# Editing an antibody Fv against a Bacillaceae phosphopantetheine attachment site

The target is a phosphopantetheine attachment site from Bacillaceae: MESTKHKILSLLSSEHSGVFPIEQIQEHLTLFEIGFDSVRYMEFIVLVEEMLNIEYPDNLLDIDSSMTVREIISTVLTVDV

The starting Fv, with heavy (HC) and light (LC) chains each numbered sequentially: VH: QVQLKESGPGLVAPSQSLSITCTVSGFSLTSYEINWVRQPPEKGLEWLGMIDDDGIKNYNSALKSRLSITKDNSKSQVFLKMNSLQTDDTARYYCAMAPPGLGLLYWGQGTLVTVSA VL: NIMMTQSPSSLAVSAGEKVTMSCKSSQSLLNLDYNREFLAWYQQKPGQSPKLLIYWASTRFSGVPDRFTGSGSGTDFTLTINSVQTEDLAVYYCHQLNPPTTFGGGTKLEIK

Predicted starting complex, target first:
Amino acid sequence: MESTKHKILSLLSSEHSGVFPIEQIQEHLTLFEIGFDSVRYMEFIVLVEEMLNIEYPDNLLDIDSSMTVREIISTVLTVDV
Amino acid sequence: QVQLKESGPGLVAPSQSLSITCTVSGFSLTSYEINWVRQPPEKGLEWLGMIDDDGIKNYNSALKSRLSITKDNSKSQVFLKMNSLQTDDTARYYCAMAPPGLGLLYWGQGTLVTVSA
Amino acid sequence: NIMMTQSPSSLAVSAGEKVTMSCKSSQSLLNLDYNREFLAWYQQKPGQSPKLLIYWASTRFSGVPDRFTGSGSGTDFTLTINSVQTEDLAVYYCHQLNPPTTFGGGTKLEIK
Repeated sequence: MESTKHKILSLLSSEHSGVFPIEQIQEHLTLFEIGFDSVRYMEFIVLVEEMLNIEYPDNLLDIDSSMTVREIISTVLTVDV
Repeated sequence: QVQLKESGPGLVAPSQSLSITCTVSGFSLTSYEINWVRQPPEKGLEWLGMIDDDGIKNYNSALKSRLSITKDNSKSQVFLKMNSLQTDDTARYYCAMAPPGLGLLYWGQGTLVTVSA
Repeated sequence: NIMMTQSPSSLAVSAGEKVTMSCKSSQSLLNLDYNREFLAWYQQKPGQSPKLLIYWASTRFSGVPDRFTGSGSGTDFTLTINSVQTEDLAVYYCHQLNPPTTFGGGTKLEIK
């Protein structure tokens, strides 16, 4: 069974909202380093909402250029419960 | 809905071993970490250790030689074993769930363990 | 282990007053892999399990009233309650999140 972490990495990849193949998305990289801007980030959020059948909290929607993939994974896990 | 429940022996004699089971529901042990924390009566919180989503363990360095944390993902259970108990190990023992690198989101109600002759 | 020092150990205030409590670590809590301060705050009311208030120094957990504010960076952190309510009677703990993790000794808040 695919872990929630792997599902999130897939959504960040070129297969979905991202620029790079999943194997190039390392957890220590920032969203800017994996090619995200505010438009791609909002697309990623929509995909997360669809995958988890949730509404993403408004206070977590702002993108920060220093946000890392690790931070994103753990943030999604706070809302996946 | 997220729930964690600790089940332990209640009373343990000195020098014996403690085993506590944390049974969880509402989330998968393959996505979240489980931490063990204890609190002696009228005292503060002491972190004991954790097991992450990949099964990697970290322990309080002062207690490491006496602690073992394991889990069974399919049964949604995490196990704490502590050897060589003494009276100052008397405490309420909690399990708590966290996403990696984030605070302890949900806690069980804890189980009281009394070490007495 | 990273040492955590909370102050004061206890305090008493009237309802409606502003409360500030301190948490200091023996080394920086900035985690470069997350680019976040690895510091959380918990509230423990009498007879209850701890409840998460703040994670990553300043992010409120879901359902926590906005009168609770976390701030600080590096080694110096603060929890502020802007207008204390009677239900805020509790012990407050800070927690550094780099394994092996460490709790502070707690600050007991009483309402006069």

Nothing here was measured, and every structure and effect on binding is a model's prediction.

1. With HC P99N, predicted binding moves sharply downward from the starting design. HC Pro99, in CDR-H3, rests against Ser74, Leu77 and Thr78 on a target helix, whereas the asparagine variant cannot be placed reliably on the target. Proline probably supplies both a compact nonpolar surface and a rigid loop, and asparagine offers neither.

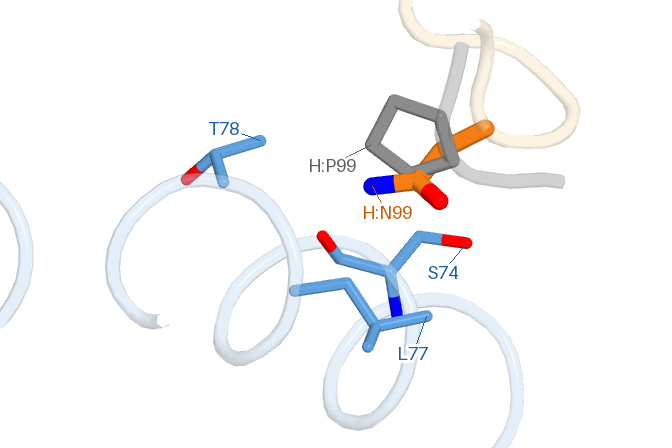
HC P99N overlaid on the earlier pose beside target Ser74, Leu77 and Thr78, with the old side chain gray, the new one orange and target residues blue. In every panel, a dashed line is a polar contact in that particular model; the text follows the consensus of the predictions, so the two can differ.

2. With HC L105A introduced, the modelled affinity falls steeply. The CDR-H3 leucine lies against target Thr78, while alanine makes no lasting contact. HC Pro99 also loses target Ser74 and Leu77, and HC Leu102 loses Ser74, which suggests that HC Leu105 props up the loop. A new backbone hydrogen bond from LC Asp33 to target Arg70 does not compensate.

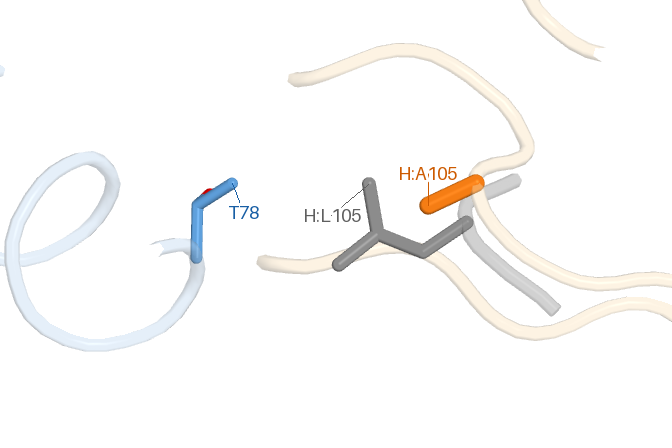
HC L105A beside target Thr78.

3. With HC G26D, HC L105S and LC D33N applied, binding is predicted to be greatly reduced. The original glycine grazes target Val81, the leucine meets target Thr78, and the aspartate forms a salt bridge with target Arg70. Losing both nonpolar bulk and a charge pair is plausibly costly, but the variant has no dependable pose and the edits cannot be separated.

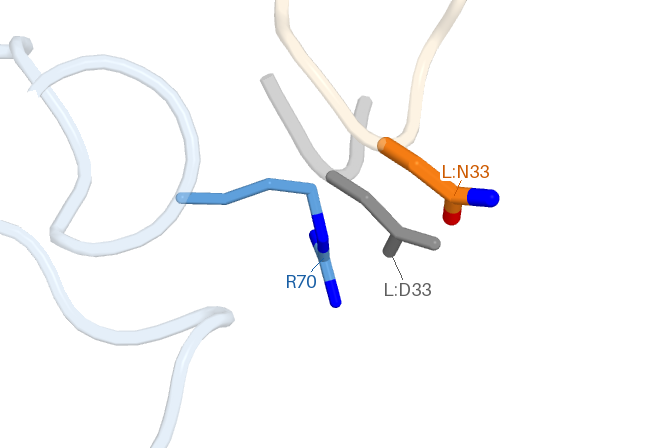
LC D33N beside target Arg70.

4. If HC G26P is built in, the target is expected to find the Fv a much looser partner. This CDR-H1 position gives up its faint contact with target Val81. HC Ser31 gains contacts with target Lys5 and Leu77, while LC Asp33 loses its salt bridge to target Arg70. Proline may restrict a backbone that needs glycine's freedom, shifting how the whole Fv sits.

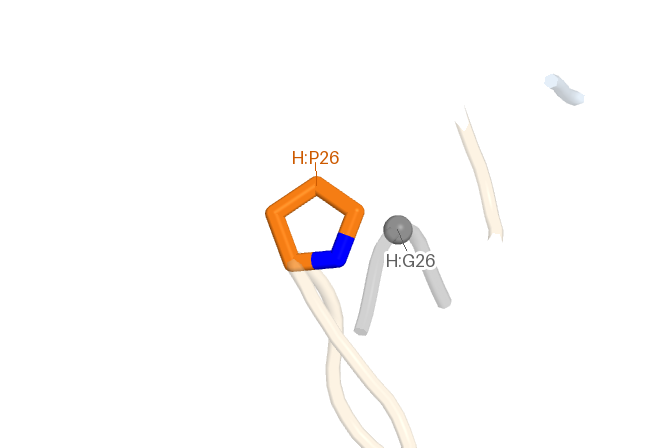
HC G26P, with the old binder overlaid on the new pose and no target residue near enough to draw.

5. Per the model, binding after HC P99N, P100E and L102I moves far downward. In the starting CDR-H3, HC Pro99 and HC Leu102 cover target Ser74 and Thr78, and the HC Pro100 backbone hydrogen-bonds to that serine. No convincing pose emerges for the variant. HC P99N is already damaging alone, so we learn little about the other two edits.

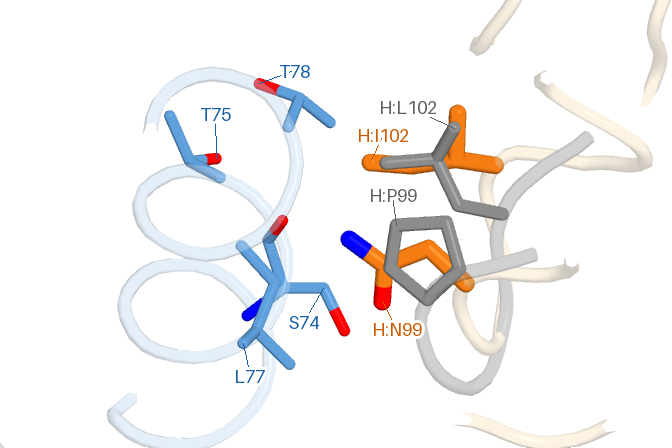
HC P99N and L102I overlaid on the earlier pose beside target Ser74, Thr75, Leu77 and Thr78.

6. With HC S31D introduced, the computed affinity rises. The CDR-H1 serine only brushes target Thr4 and Leu77, but aspartate settles against Thr4 and hydrogen-bonds to both its side chain and its backbone. That threonine begins a helix, where exposed backbone amides probably suit a carboxylate. HC Met97 also picks up target Val81, and this variant becomes the best design so far.

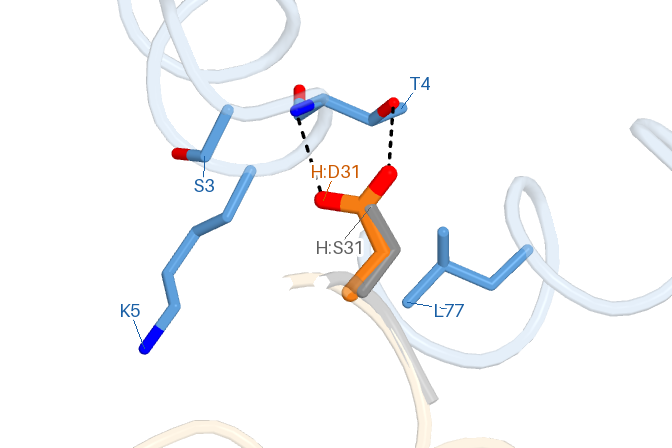
HC S31D beside target Ser3, Thr4, Lys5 and Leu77.

7. With LC Y55N applied to that design, predicted binding is reduced. This framework tyrosine only skims target Thr78, and asparagine holds no stable contact. Both HC Pro99 and LC Trp56 come away from target Ser74, so in this setting the ring may help position its neighbours. The edit is set aside.

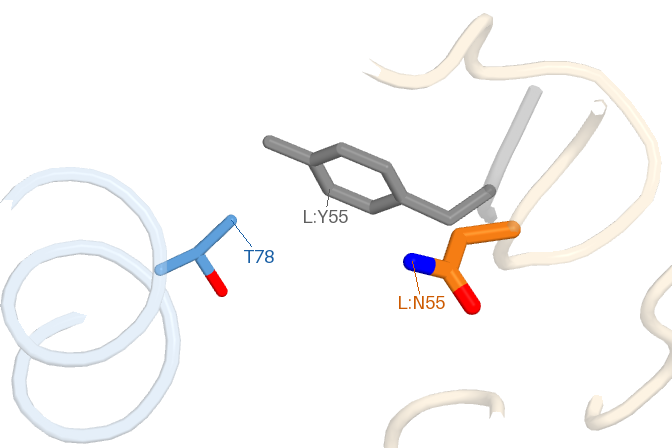
LC Y55N beside target Thr78.

8. If HC D54Q is built in, the target is predicted to find the Fv an essentially unchanged partner. Aspartate and glutamine alike scarcely reach target Lys5 from CDR-H2, so the charge here seems to contribute little. The aspartate stays.

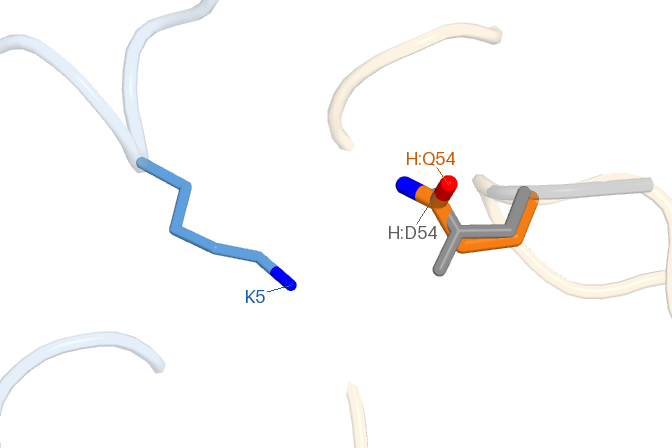
HC D54Q beside target Lys5.

9. After HC Y32S, LC Y34F and LC R36K, modelled binding drops far below that of the best design so far. HC Tyr32 lies across target Leu77 and Val81 and hydrogen-bonds to the Leu77 backbone. In CDR-L1, LC Tyr34 contacts target Arg70 and Glu71, and LC Arg36 forms a salt bridge with that glutamate. The variant's pose is uncertain. Replacing a ring with serine is the most drastic change and the likeliest cause, though it is not tested alone.

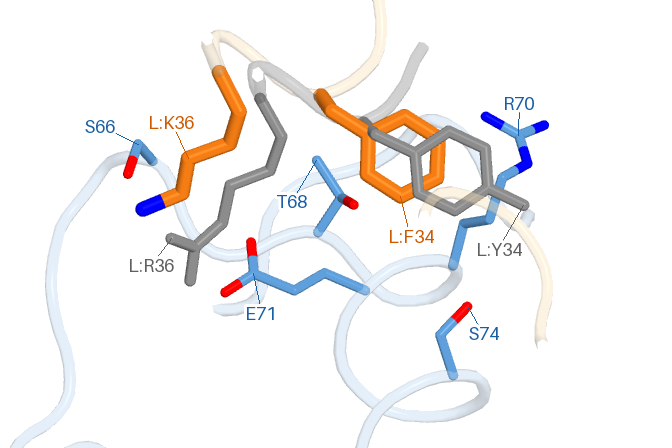
LC Y34F and R36K beside target Ser66, Thr68, Arg70, Glu71 and Ser74.

10. With HC Y32K, LC Y34V and LC Y55N introduced, the predicted affinity falls a long way. Three rings go at once, from beside target Leu77 and Val81, Arg70 and Glu71, and Thr78 respectively, and the model finds no trustworthy pose. Lysine is probably a poor match for the nonpolar leucine and valine, but any of the edits could contribute.

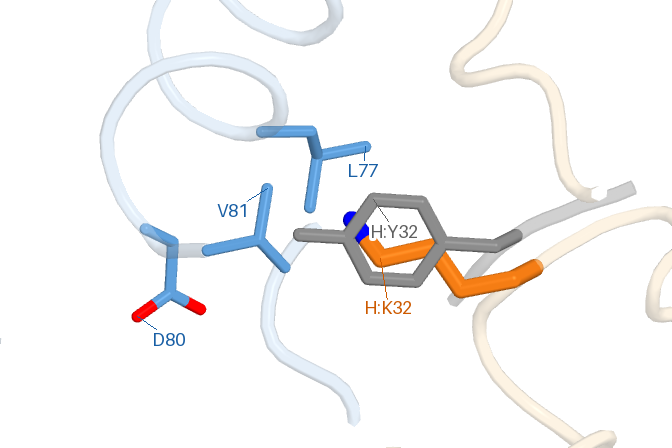
HC Y32K overlaid on the earlier pose beside target Leu77, Asp80 and Val81.

11. With HC L102A applied, binding is expected to be roughly maintained. Leucine leans on target Ser74, while alanine just grazes Ser74 and Thr78. HC Pro100 gains target Leu77 as HC Pro99 loses target Ser74, so the loop appears to trade one contact for another. The best design so far keeps its leucine.

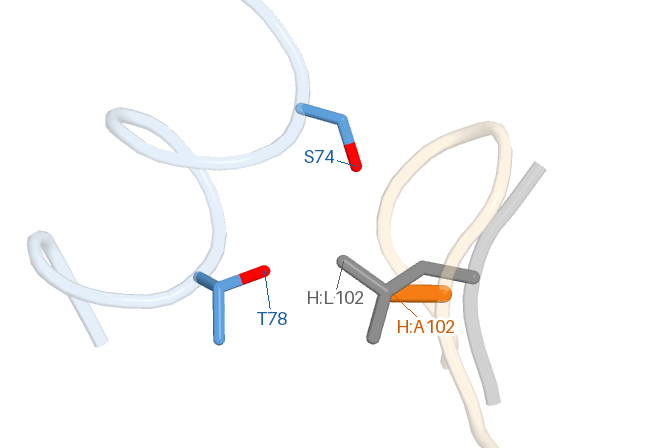
HC L102A beside target Ser74 and Thr78.

12. If HC T30I, LC R36K and LC T101S are built in, the target is predicted to find the Fv a tighter partner. HC Ile30 reaches lightly to target Met1, Glu2 and Ser3, where threonine has no lasting contact. LC Lys36 preserves the salt bridge to target Glu71, although LC Tyr34 loses its contact there. LC position 101, in CDR-L3, engages the target with neither side chain. The added nonpolar surface of isoleucine may help, but these small changes do not clearly explain the gain. All three edits are carried forward.

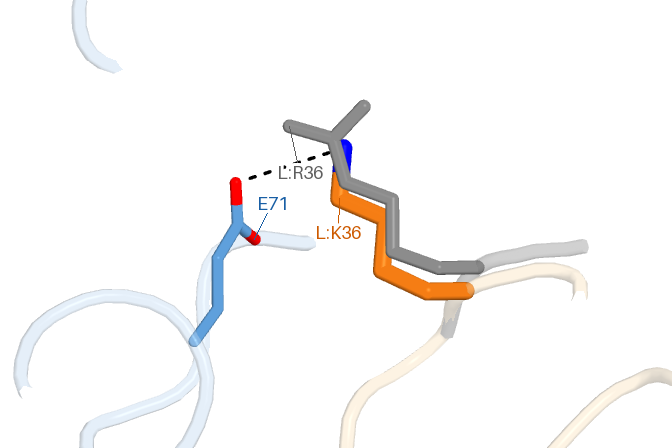
LC R36K beside target Glu71.

13. Per the model, binding after HC Y32F, HC L102A and LC Y55N moves upward. Phenylalanine still covers target Leu77 and Val81 without tyrosine's hydrogen bond, suggesting that the ring is what matters. HC Ala102 only brushes target Ser74, and LC Asn55 has no stable contact. HC Pro100 takes over target Leu77 from HC Pro99, and LC Tyr34 regains target Glu71 as LC Lys36 loses its salt bridge. Since HC L102A was neutral and LC Y55N unfavorable in an earlier background, the gain may come from the phenylalanine or from the combination. All three edits are kept.

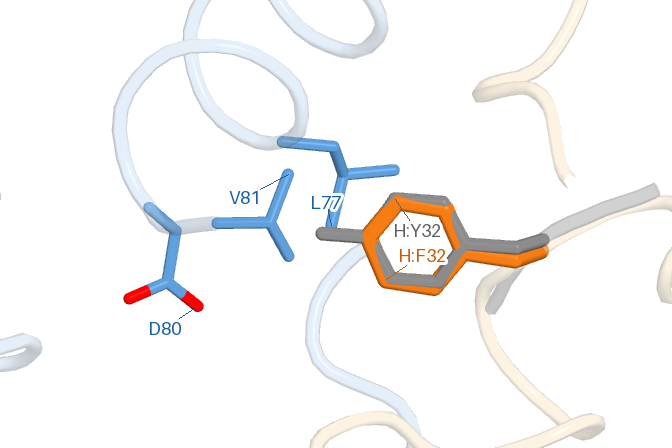
HC Y32F beside target Leu77, Asp80 and Val81.

14. With HC P100T introduced, the computed affinity falls sharply. Threonine retains the backbone hydrogen bond to target Ser74 but loses proline's contact with target Leu77. HC Asp31 also leaves Leu77, HC Pro99 shifts from Ser74 to Leu77, and LC Asn35 no longer rests on target Ser66. A restored salt bridge between LC Lys36 and target Glu71 is not enough. The proline ring probably holds CDR-H3 in shape, and it stays.

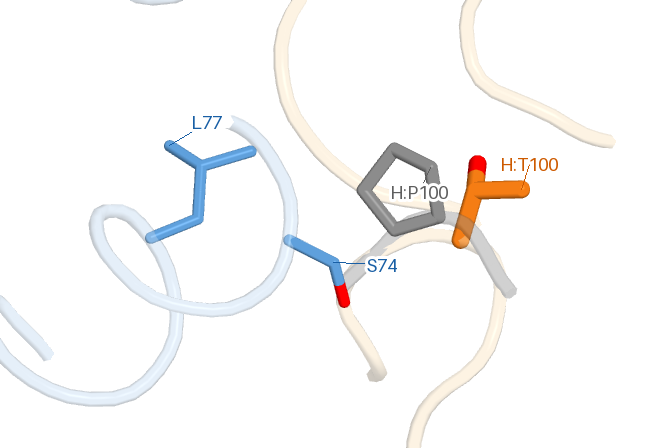
HC P100T beside target Ser74 and Leu77.

15. With LC W56Y applied, binding is predicted to be reduced. The CDR-L2 tryptophan spans target Glu71 and Ser74, whereas tyrosine hardly reaches the serine, which HC Pro99 also loses. Salt bridges appear from HC Asp53 to target Lys5 and from LC Lys36 to target Glu71, but they apparently cannot replace the broad indole surface. The edit is dropped.

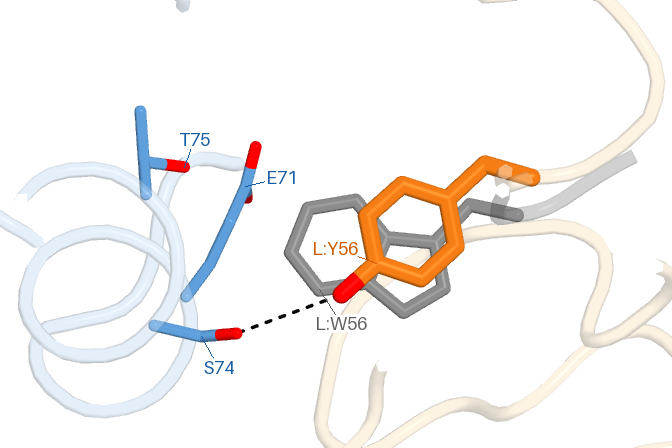
LC W56Y beside target Glu71, Ser74 and Thr75.

The best design overall is variant 13, which is predicted to bind far better than the start and has a confidently modelled interface. It carries HC T30I, S31D, Y32F and L102A, with LC R36K, Y55N and T101S.

Its sequence is: VH: QVQLKESGPGLVAPSQSLSITCTVSGFSLIDFEINWVRQPPEKGLEWLGMIDDDGIKNYNSALKSRLSITKDNSKSQVFLKMNSLQTDDTARYYCAMAPPGAGLLYWGQGTLVTVSA VL: NIMMTQSPSSLAVSAGEKVTMSCKSSQSLLNLDYNKEFLAWYQQKPGQSPKLLINWASTRFSGVPDRFTGSGSGTDFTLTINSVQTEDLAVYYCHQLNPPSTFGGGTKLEIK

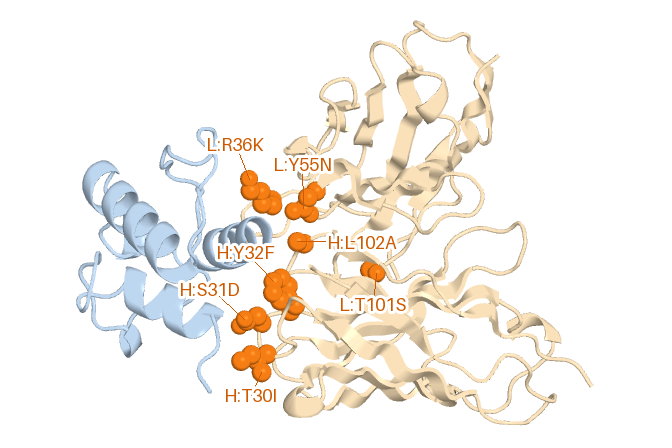
The final complex, with the target pale blue, the binder pale orange and the side chains that differ from the start as orange spheres.

The predictions favor a binder that lays firm, nonpolar surface along target Ser74, Leu77, Thr78 and Val81. That means prolines at HC 99 and 100, leucine at HC 105, tryptophan at LC 56 and probably an aromatic ring at HC 32. Near the target's N-terminus they favor HC Asp31 as a hydrogen-bond acceptor for Thr4, perhaps helped by HC Ile30, which ends up against target Met1 and Ser3. LC Asp33 and LC Tyr34 offer a negative charge to target Arg70 and a ring across Arg70 and Glu71, though neither is edited alone. HC 54 tolerates glutamine, and HC 102 tolerates alanine. The predictions argue against proline at HC 26, replacing either CDR-H3 proline, shrinking HC Leu105 or LC Trp56, and counting on extra salt bridges to make up for lost packing.